Side-chain swaps in a nanobody against an Acetivibrio UPF0236 family protein

The target was a UPF0236 family protein from Acetivibrio, possibly a single domain of it: MYNSIQHFIEFGTKKIEKRIREFIQEKKDLADLVLGLQEELNALGRDITAEILEDMDDYLRNSTSRKTHWEIVRKDRTEILTSFGPVSFERTYFI

The starting binder was a nanobody of 113 residues: DVQLVESGGGLVQPGGSLRLSCAASESIFRHNIMAWYRQGPGEQRELVAVIKQTGSTDYADSVKGRFTISRDNAKNMVYLLMSNLRPEDTAVYYCNRLKYGPWGQGTQVTVSS

Folding the sequences together gives this model.
């Protein structure tokens, strides 16, 4: 199970349920509900994207380091813009 | 083969405070959402708090407002500051990445008068 999915199961679902209760019971407007739902779904998308990119980096790091004379030169935090918002992840560079 | 080392537990009176520490290997710590779990006597292990690599946190309702999770990415350390402890907080506390083993030995916290 991916960490991002487990985090959403444990916390994201509860945040969504809270927003639904606020809309129904506290008469919050529809825009508050929709924006709140979008915020939680975007957070999930960002978390999944970062996890997958870092898993791919780990795969390449281990494969390349084991099979060649390449050495890990540095690790950098990289940010990309997505429809979910900015996604930050670590990349490994080789020489 | 020890990738996680929890420490800082002990016996404390109700209302007291403790700070737990977790040393994790880079392979466990790197890129991961780190978490504290606890397991009380005869209970299943339950999630207490999480912290993303960015510093963003979430807490179980039972500890919100009393516990604070933090991390030091440079040292691969995770901490849990526990305040206003109650007898029901008595458990073995475990550090890990979210929901995947292996597990360390944990650190015992006992809250009793």
């Amino acid at each position: 199970m991916y960490n991002s999915i487990q985090h959403f199961i444990e916390f994201g679902t509860k945040k969504i349920e809270k927003r639904i209760r606020e809309f129904i019971q506290e008469k919050k407007d529809l825009a508050d509900l929709v924006l709140g739902l979008q915020e939680e779904l975007n957070a999930l998308g960002r978390d999944i994207t970062a996890e997958i990119l870092e898993d791919m980096d780990d795969y390449l790091r281990n494969s390349t380091s084991r099979k060649t004379h390449w050495e890990i030169v540095r690790k950098d935090r990289t940010e990309i813009l997505t429809s979910f918002g900015p996604v930050s992840f670590e990349r490994t560079y080789f020489i | 083969d020890v990738q996680l080392v929890e420490s800082g537990g002990g016996l404390v009176q109700p209302g007291g405070s403790l700070r737990l520490s977790c040393a994790a290997s880079e392979s466990i710590f790197r890129h991961n959402i780190m978490a504290w779990y606890r397991q009380g006597p005869g209970e299943q292990r339950e999630l207490v708090a999480v912290i993303k690599q960015t510093g963003s946190t979430d807490y179980a309702d039972s500890v919100k407002g009393r516990f604070t999770i933090s991390r030091d990415n440079a040292k691969n350390m995770v901490y849990l500051l526990m305040s206003n402890l109650r007898p029901e907080d008595t458990a073995v506390y475990y550090c890990n990445r979210l929901k995947y083993g292996p597990w360390g030995q944990g650190t015992q916290v006992t809250v009793s008068s």

The site spanned helices and neighboring strands. At one end, the binder's CDR1 faced an acidic patch formed by target E54, D57, D58 and E90, bordered by basic R61, K75 and R77. At the other, CDR2, CDR3 and framework L47 lay along the helical face carrying target N3, H7, F11 and K15. In between, binder K52 paired with target D47.

All structures and binding effects here were computed, not measured. Numbering runs sequentially along each chain, without an antibody scheme. Every swap was in the binder, and each mutant was built on and compared with the current lead, initially the starting sequence.

The first swap was H31E in CDR1, where the histidine hydrogen-bonded to and lay against target E54 and E90. The model expected binding to fall, and the swap was dropped. No reliable complex emerged, but a carboxylate among these glutamates would presumably be repelled.

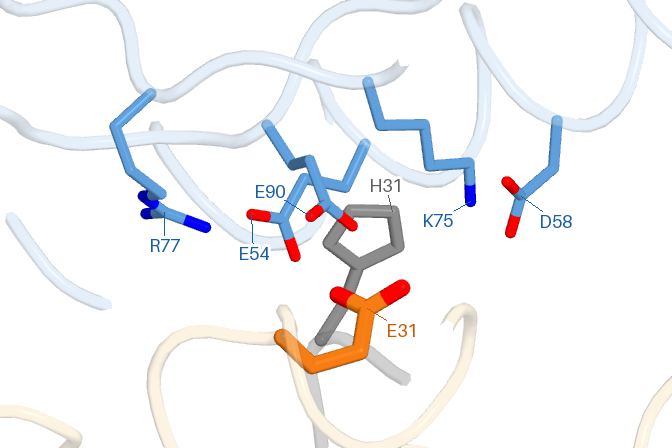
H31E near target E54, D58 and E90, with the old side chain in gray, the new one in orange and target residues in blue. These views use one predicted model apiece and draw its polar contacts as dashes; a bond that most other predictions lack is treated as absent in the text.

Next came R30Y, H31Y and I33M together, all in CDR1. Binder R30 had formed salt bridges with target D57, D58 and E90, H31 had met E54 and E90, and I33 had rested on N3 and H7. This mutant was expected to bind about as tightly, and was not kept. Y30 lay against target R77 and E90, with a backbone hydrogen bond to R77, while Y31 only grazed the surface and M33 reached H7 and D47. Binder R97 gained a salt bridge to target D58, so new contacts may have offset lost ones.

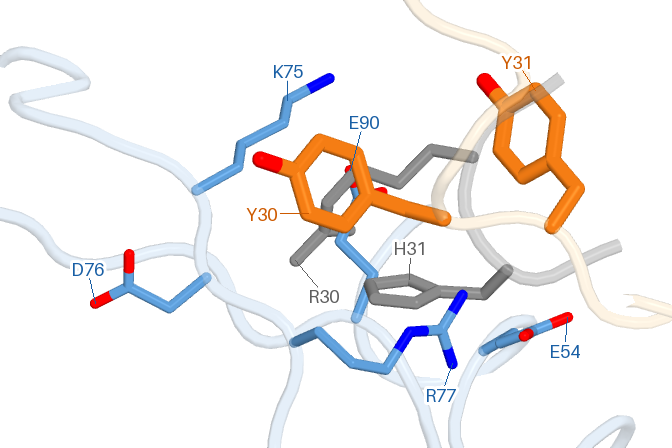
R30Y and H31Y near target E54, R77 and E90, with the old binder laid onto the new pose.

H31R replaced the same histidine beside target E54 and E90 with arginine. It was a predicted improvement for binding and became the current lead. R31 lay along target E54 and D55 and formed salt bridges with both and with D58. A long, positive side chain apparently suited the acidic patch, consistent with the poorer showing of glutamate.

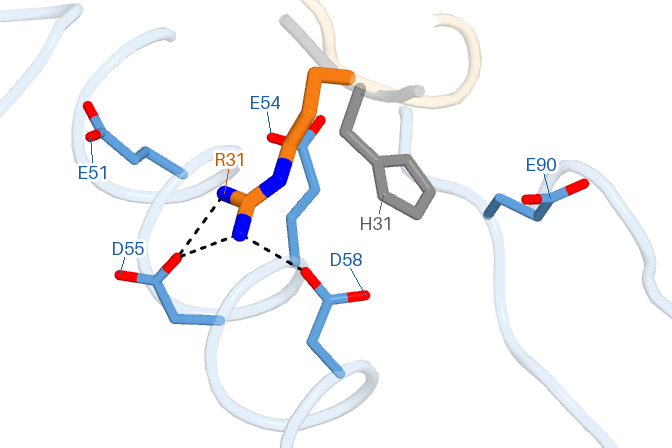
H31R with target E54, D55, D58 and E90.

V50A and D58E in CDR2 were combined with L98R in CDR3. Binder V50 had covered target H7 and F11, and L98 had covered N3 and H7. Binder D58 had hydrogen-bonded to target H7, leaned on F11 and paired with K15. The predicted complex was far looser, with no dependable pose, and the mutant was discarded. All three swaps altered the contacts around target H7, so none could be singled out.

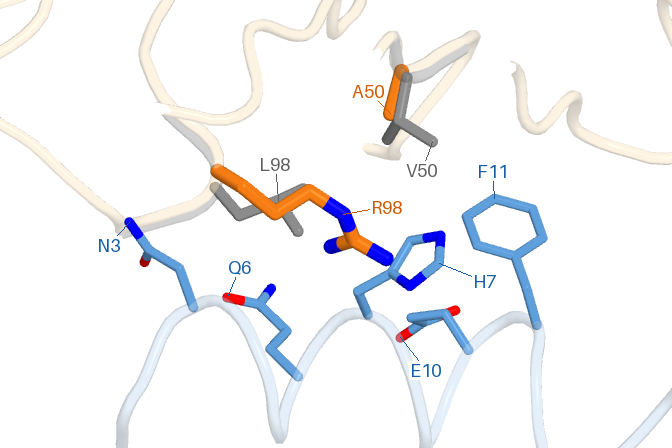
L98R and V50A near target N3, H7 and F11, with the mutant laid onto the earlier pose.

K99Q removed a CDR3 lysine that only brushed target N3 and Q6. The binder was predicted to hold the target less tightly afterward, and the lead stood. Q99 settled against target Q6, but in distant CDR1, E26 lost its salt bridge to target R61 and R30 its hydrogen bond to the E90 backbone. The local contacts did not explain the decline.

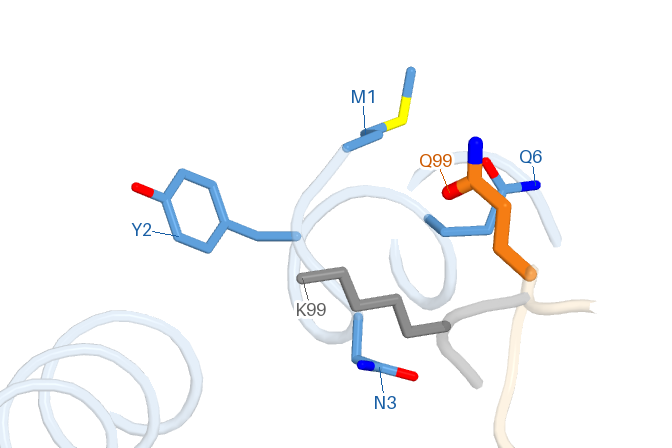
K99Q beside target M1, Y2, N3 and Q6.

L98A trimmed the CDR3 leucine lying on target N3 and H7. The model expected binding to hold, and leucine stayed. A98 made only glancing contact and binder R30 lost its salt bridges to target D57 and D58, while binder I33 picked up N3, S4 and D47. A small shift in the pose may have compensated.

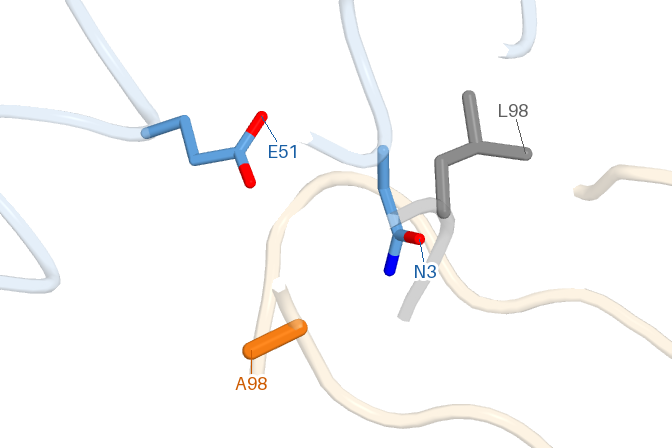
L98A near target N3 and E51, with the old binder laid onto the new pose.

Another mutant joined I33P, D58G and R97L, one in each CDR. Binder I33 had touched target H7, D58 had engaged H7, F11 and K15, and R97 had skimmed N3. It was expected to bind far less tightly and was set aside. The model could not place it with confidence. Glycine removed the partner for target K15, and proline could have distorted the backbone, but their effects were not separable.

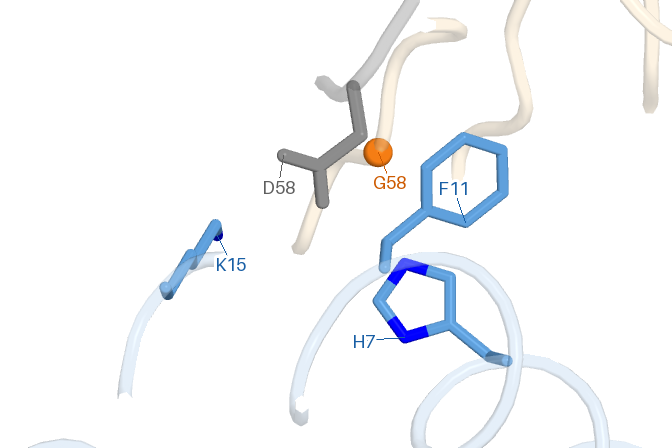
D58G with target H7, F11 and K15.

R31H restored the original histidine, alongside Q53S and T54D in CDR2. Binder R31 had paired with target E54, D55 and D58, Q53 had leaned on R77, and T54 had no lasting contact. The set was a predicted setback, gave no trustworthy pose and was dropped. Losing the arginine probably contributed, given the earlier single swap, though the CDR2 changes may also have mattered.

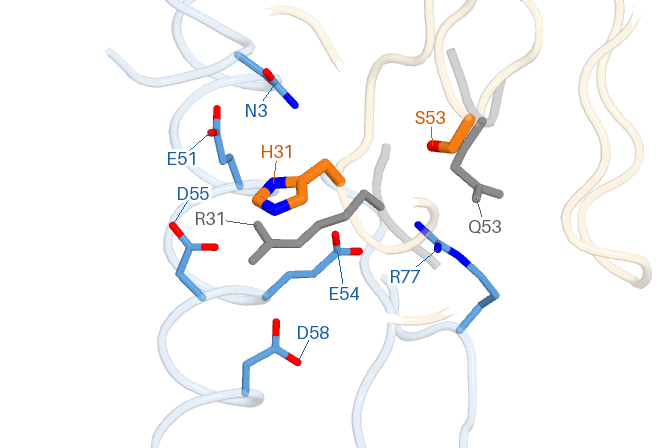
R31H and Q53S near target E54, D55, D58 and R77.

N32D changed a CDR1 asparagine that had a backbone hydrogen bond with target E54. The complex was predicted to be much looser, so asparagine remained. There was no convincing pose to inspect. Aspartate is nearly the same shape, which pointed to its negative charge, close to target D47 and E54, as the likely cause.

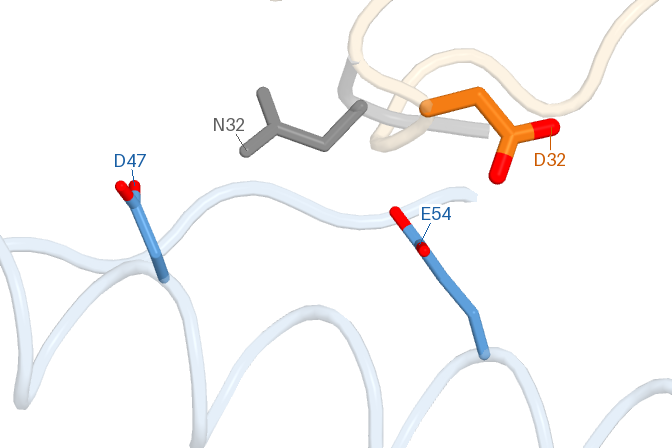
N32D near target D47 and E54, with the mutant laid onto the earlier pose.

R30Q replaced a well-connected CDR1 arginine. In the current lead it formed salt bridges with target D57, D58 and E90 and hydrogen bonds with R77, E90 and T92, despite sitting near the like charge of R61. The mutant was predicted to bind far less tightly and was rejected, with no settled pose. Lost charge pairing was a plausible cause, though incomplete, since tyrosine had been tolerated here alongside other swaps.

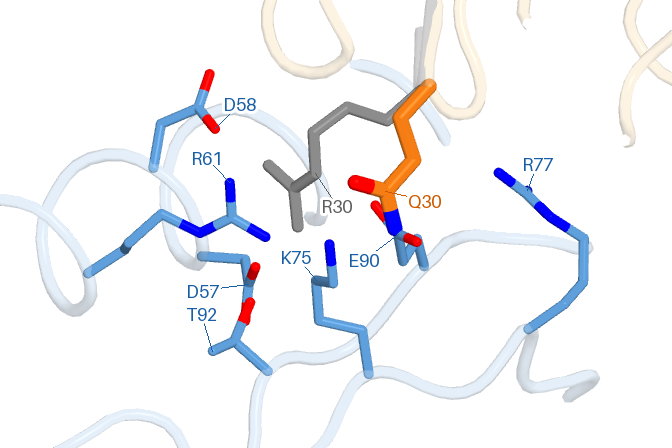
R30Q among target D57, D58, R61, R77, E90 and T92, with the mutant laid onto the earlier pose.

E26I and R30V in CDR1 then came with Y59F in CDR2. Binder E26 had paired with target R61 and K75 while lying near acidic E90, R30 had made the network just described, and Y59 had grazed F11. The model expected binding to stay about level, and the lead was unchanged. I26 lost steady contact, V30 only brushed target E90, and F59 still grazed F11. Binder N32 gained target A50, and I33 traded H7 for S4 and D47. Removing an acid and a base together may have balanced out, but the contacts did not explain why so much loss was tolerated.

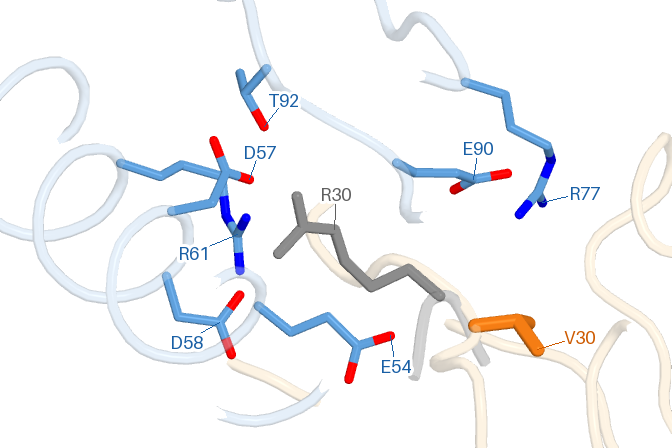
R30V with target D57, D58, R61, R77 and E90.

I33L moved the branch point of the CDR1 side chain resting on target H7. The binder was expected to bind just as tightly, and the swap was not adopted. L33 lay on target N3 and S4 instead, apparently exchanging one small contact for another.

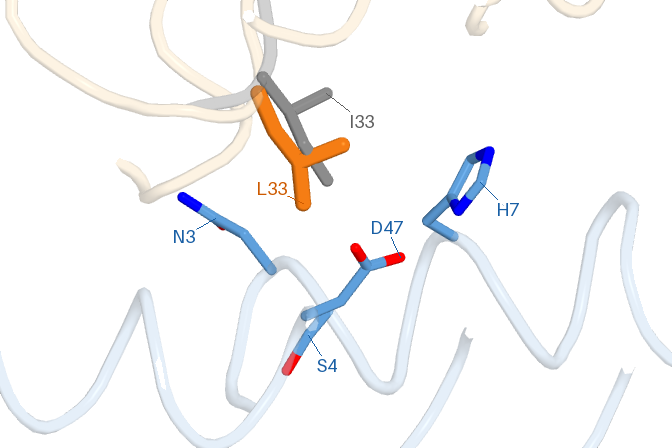
I33L with target N3, S4, H7 and D47.

I33M, this time alone, put an unbranched side chain in place of that isoleucine on target H7. It was a computed improvement and became the current lead. M33 kept H7 and also reached target S4 and D47. Its length and flexibility probably let it span both helices, a benefit that the accompanying tyrosines may have masked earlier.

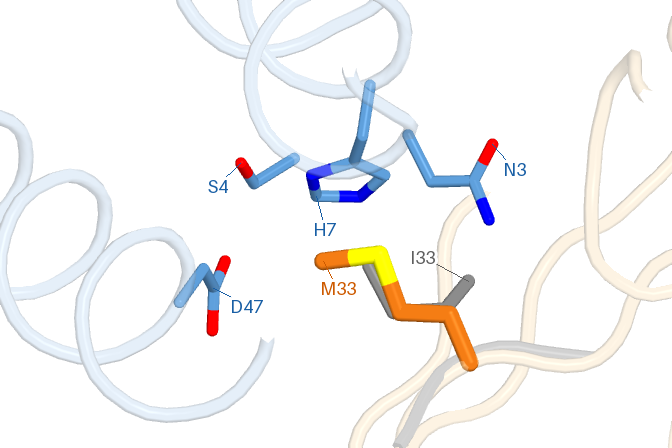
I33M with target N3, S4, H7 and D47.

D58S changed the CDR2 aspartate that engaged target H7, F11 and K15. The predicted complex was far looser, and aspartate was retained. S58 still hydrogen-bonded to H7 and touched F11, but the salt bridge to K15 was gone, and some CDR1 contacts rearranged. That suggested the charge pair mattered. Its geometry might matter too, since the mutant carrying glutamate had also fared badly, albeit with other swaps.

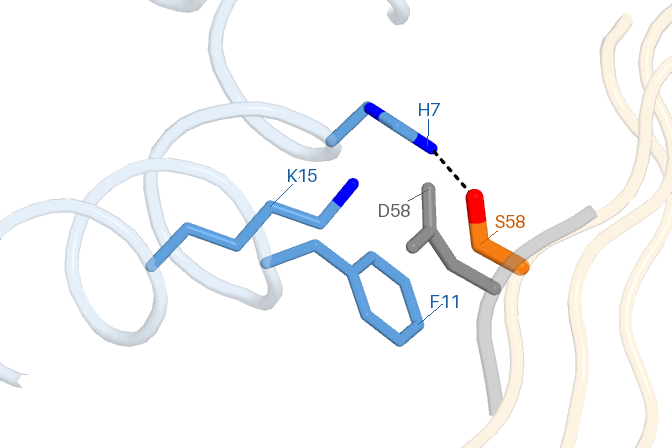
D58S with target H7, F11 and K15.

Y100R replaced a CDR3 tyrosine in faint contact with target M1 and N3. The binder was predicted to grip the target far less tightly, and the swap was dropped. R100 found no steady partner, and in CDR1, E26 lost its salt bridge to target R61 and R30 its backbone hydrogen bond to R77. So slight a local contact could not explain the drop; perhaps the tyrosine supported the shape of CDR3.

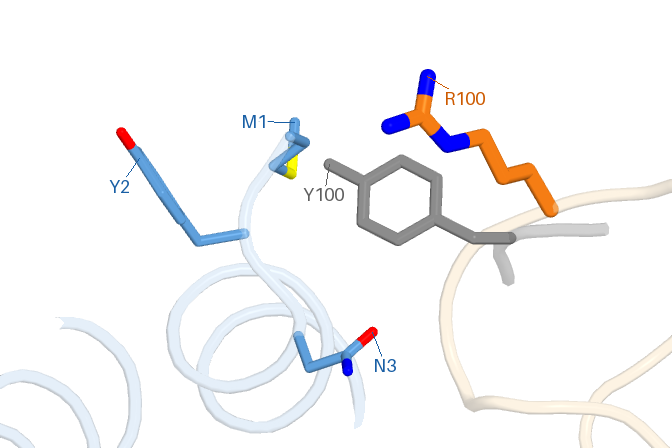
Y100R beside target M1, Y2 and N3.

L98Y, K99Q and G101S were made together in CDR3. Binder L98 had lain on target N3 and H7, K99 had lain on Q6, and G101 had no regular contact. The model expected binding to rise, and all three entered the current lead. Y98 spread over target N3, Q6 and H7, with hydrogen bonds involving backbone atoms to N3 and H7. Q99 stayed on Q6 and S101 remained clear of the target, while a few contacts elsewhere, including binder M33 on S4, were lost. The tyrosine's broader coverage was a plausible reason, particularly as K99Q alone had scored worse in an earlier lead, but no mutant isolated it.

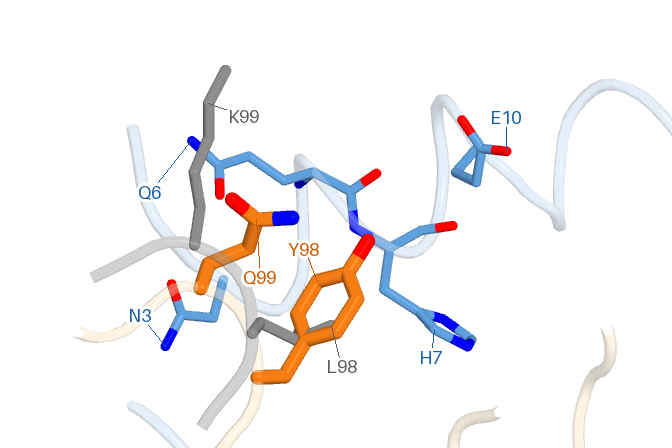
L98Y and K99Q with target N3, Q6, H7 and E10.

T57P changed a CDR2 threonine with no steady contact on the target. The binder was expected to bind more tightly, and the swap was kept. P57 made no lasting contact either, so the interface offered no direct explanation. Proline may have stiffened the backbone next to binder D58.

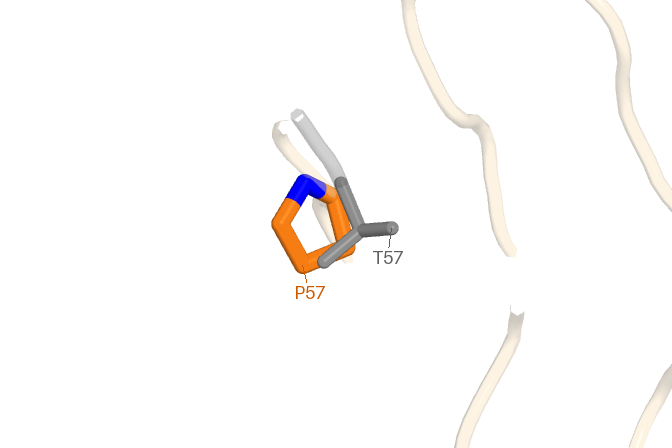
T57P, with no target residue close enough to be drawn.

That mutant was the best overall, carrying H31R, I33M, T57P, L98Y, K99Q and G101S: DVQLVESGGGLVQPGGSLRLSCAASESIFRRNMMAWYRQGPGEQRELVAVIKQTGSPDYADSVKGRFTISRDNAKNMVYLLMSNLRPEDTAVYYCNRYQYSPWGQGTQVTVSS

It was predicted to bind far better than the starting design, and its interface was modelled with confidence. In that model, binder Y98 also hydrogen-bonded to target E10, and framework D61 paired with target K14.

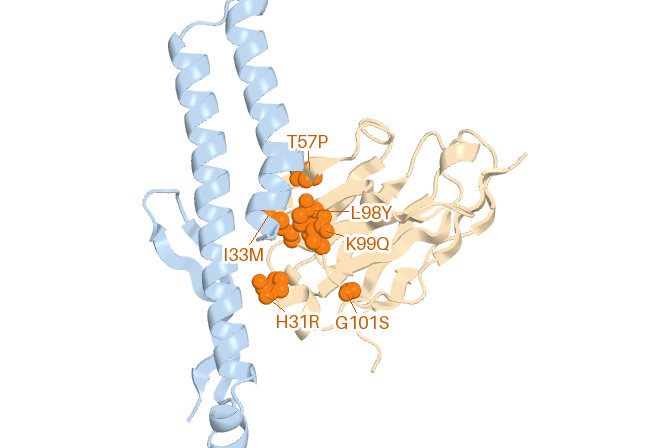
The final complex, with the target in pale blue, the binder in pale orange and the side chains that differ from the start as orange spheres.

Against this target, the predictions favored positive charge facing the acidic patch, most clearly arginine at binder position 31, reaching target E54, D55 and D58. Arginine at 30 was worth keeping for target D57, D58 and E90, although some combinations managed without it. They also favored a flexible methionine at 33 between target H7 and D47, and aspartate at 58 opposite K15. Binder L47 and V50 supplied nonpolar cover for target F11, and K52 paired with D47, though none was varied alone. Proline at 57 was preferred, as was tyrosine at 98 along target N3, Q6 and H7, in company with Q99 and S101. The changes to avoid, by these predictions, were acids at binder positions 31 and 32, loss of the acid at 58, a lone glutamine swap at 30 or 99, and arginine in place of Y100.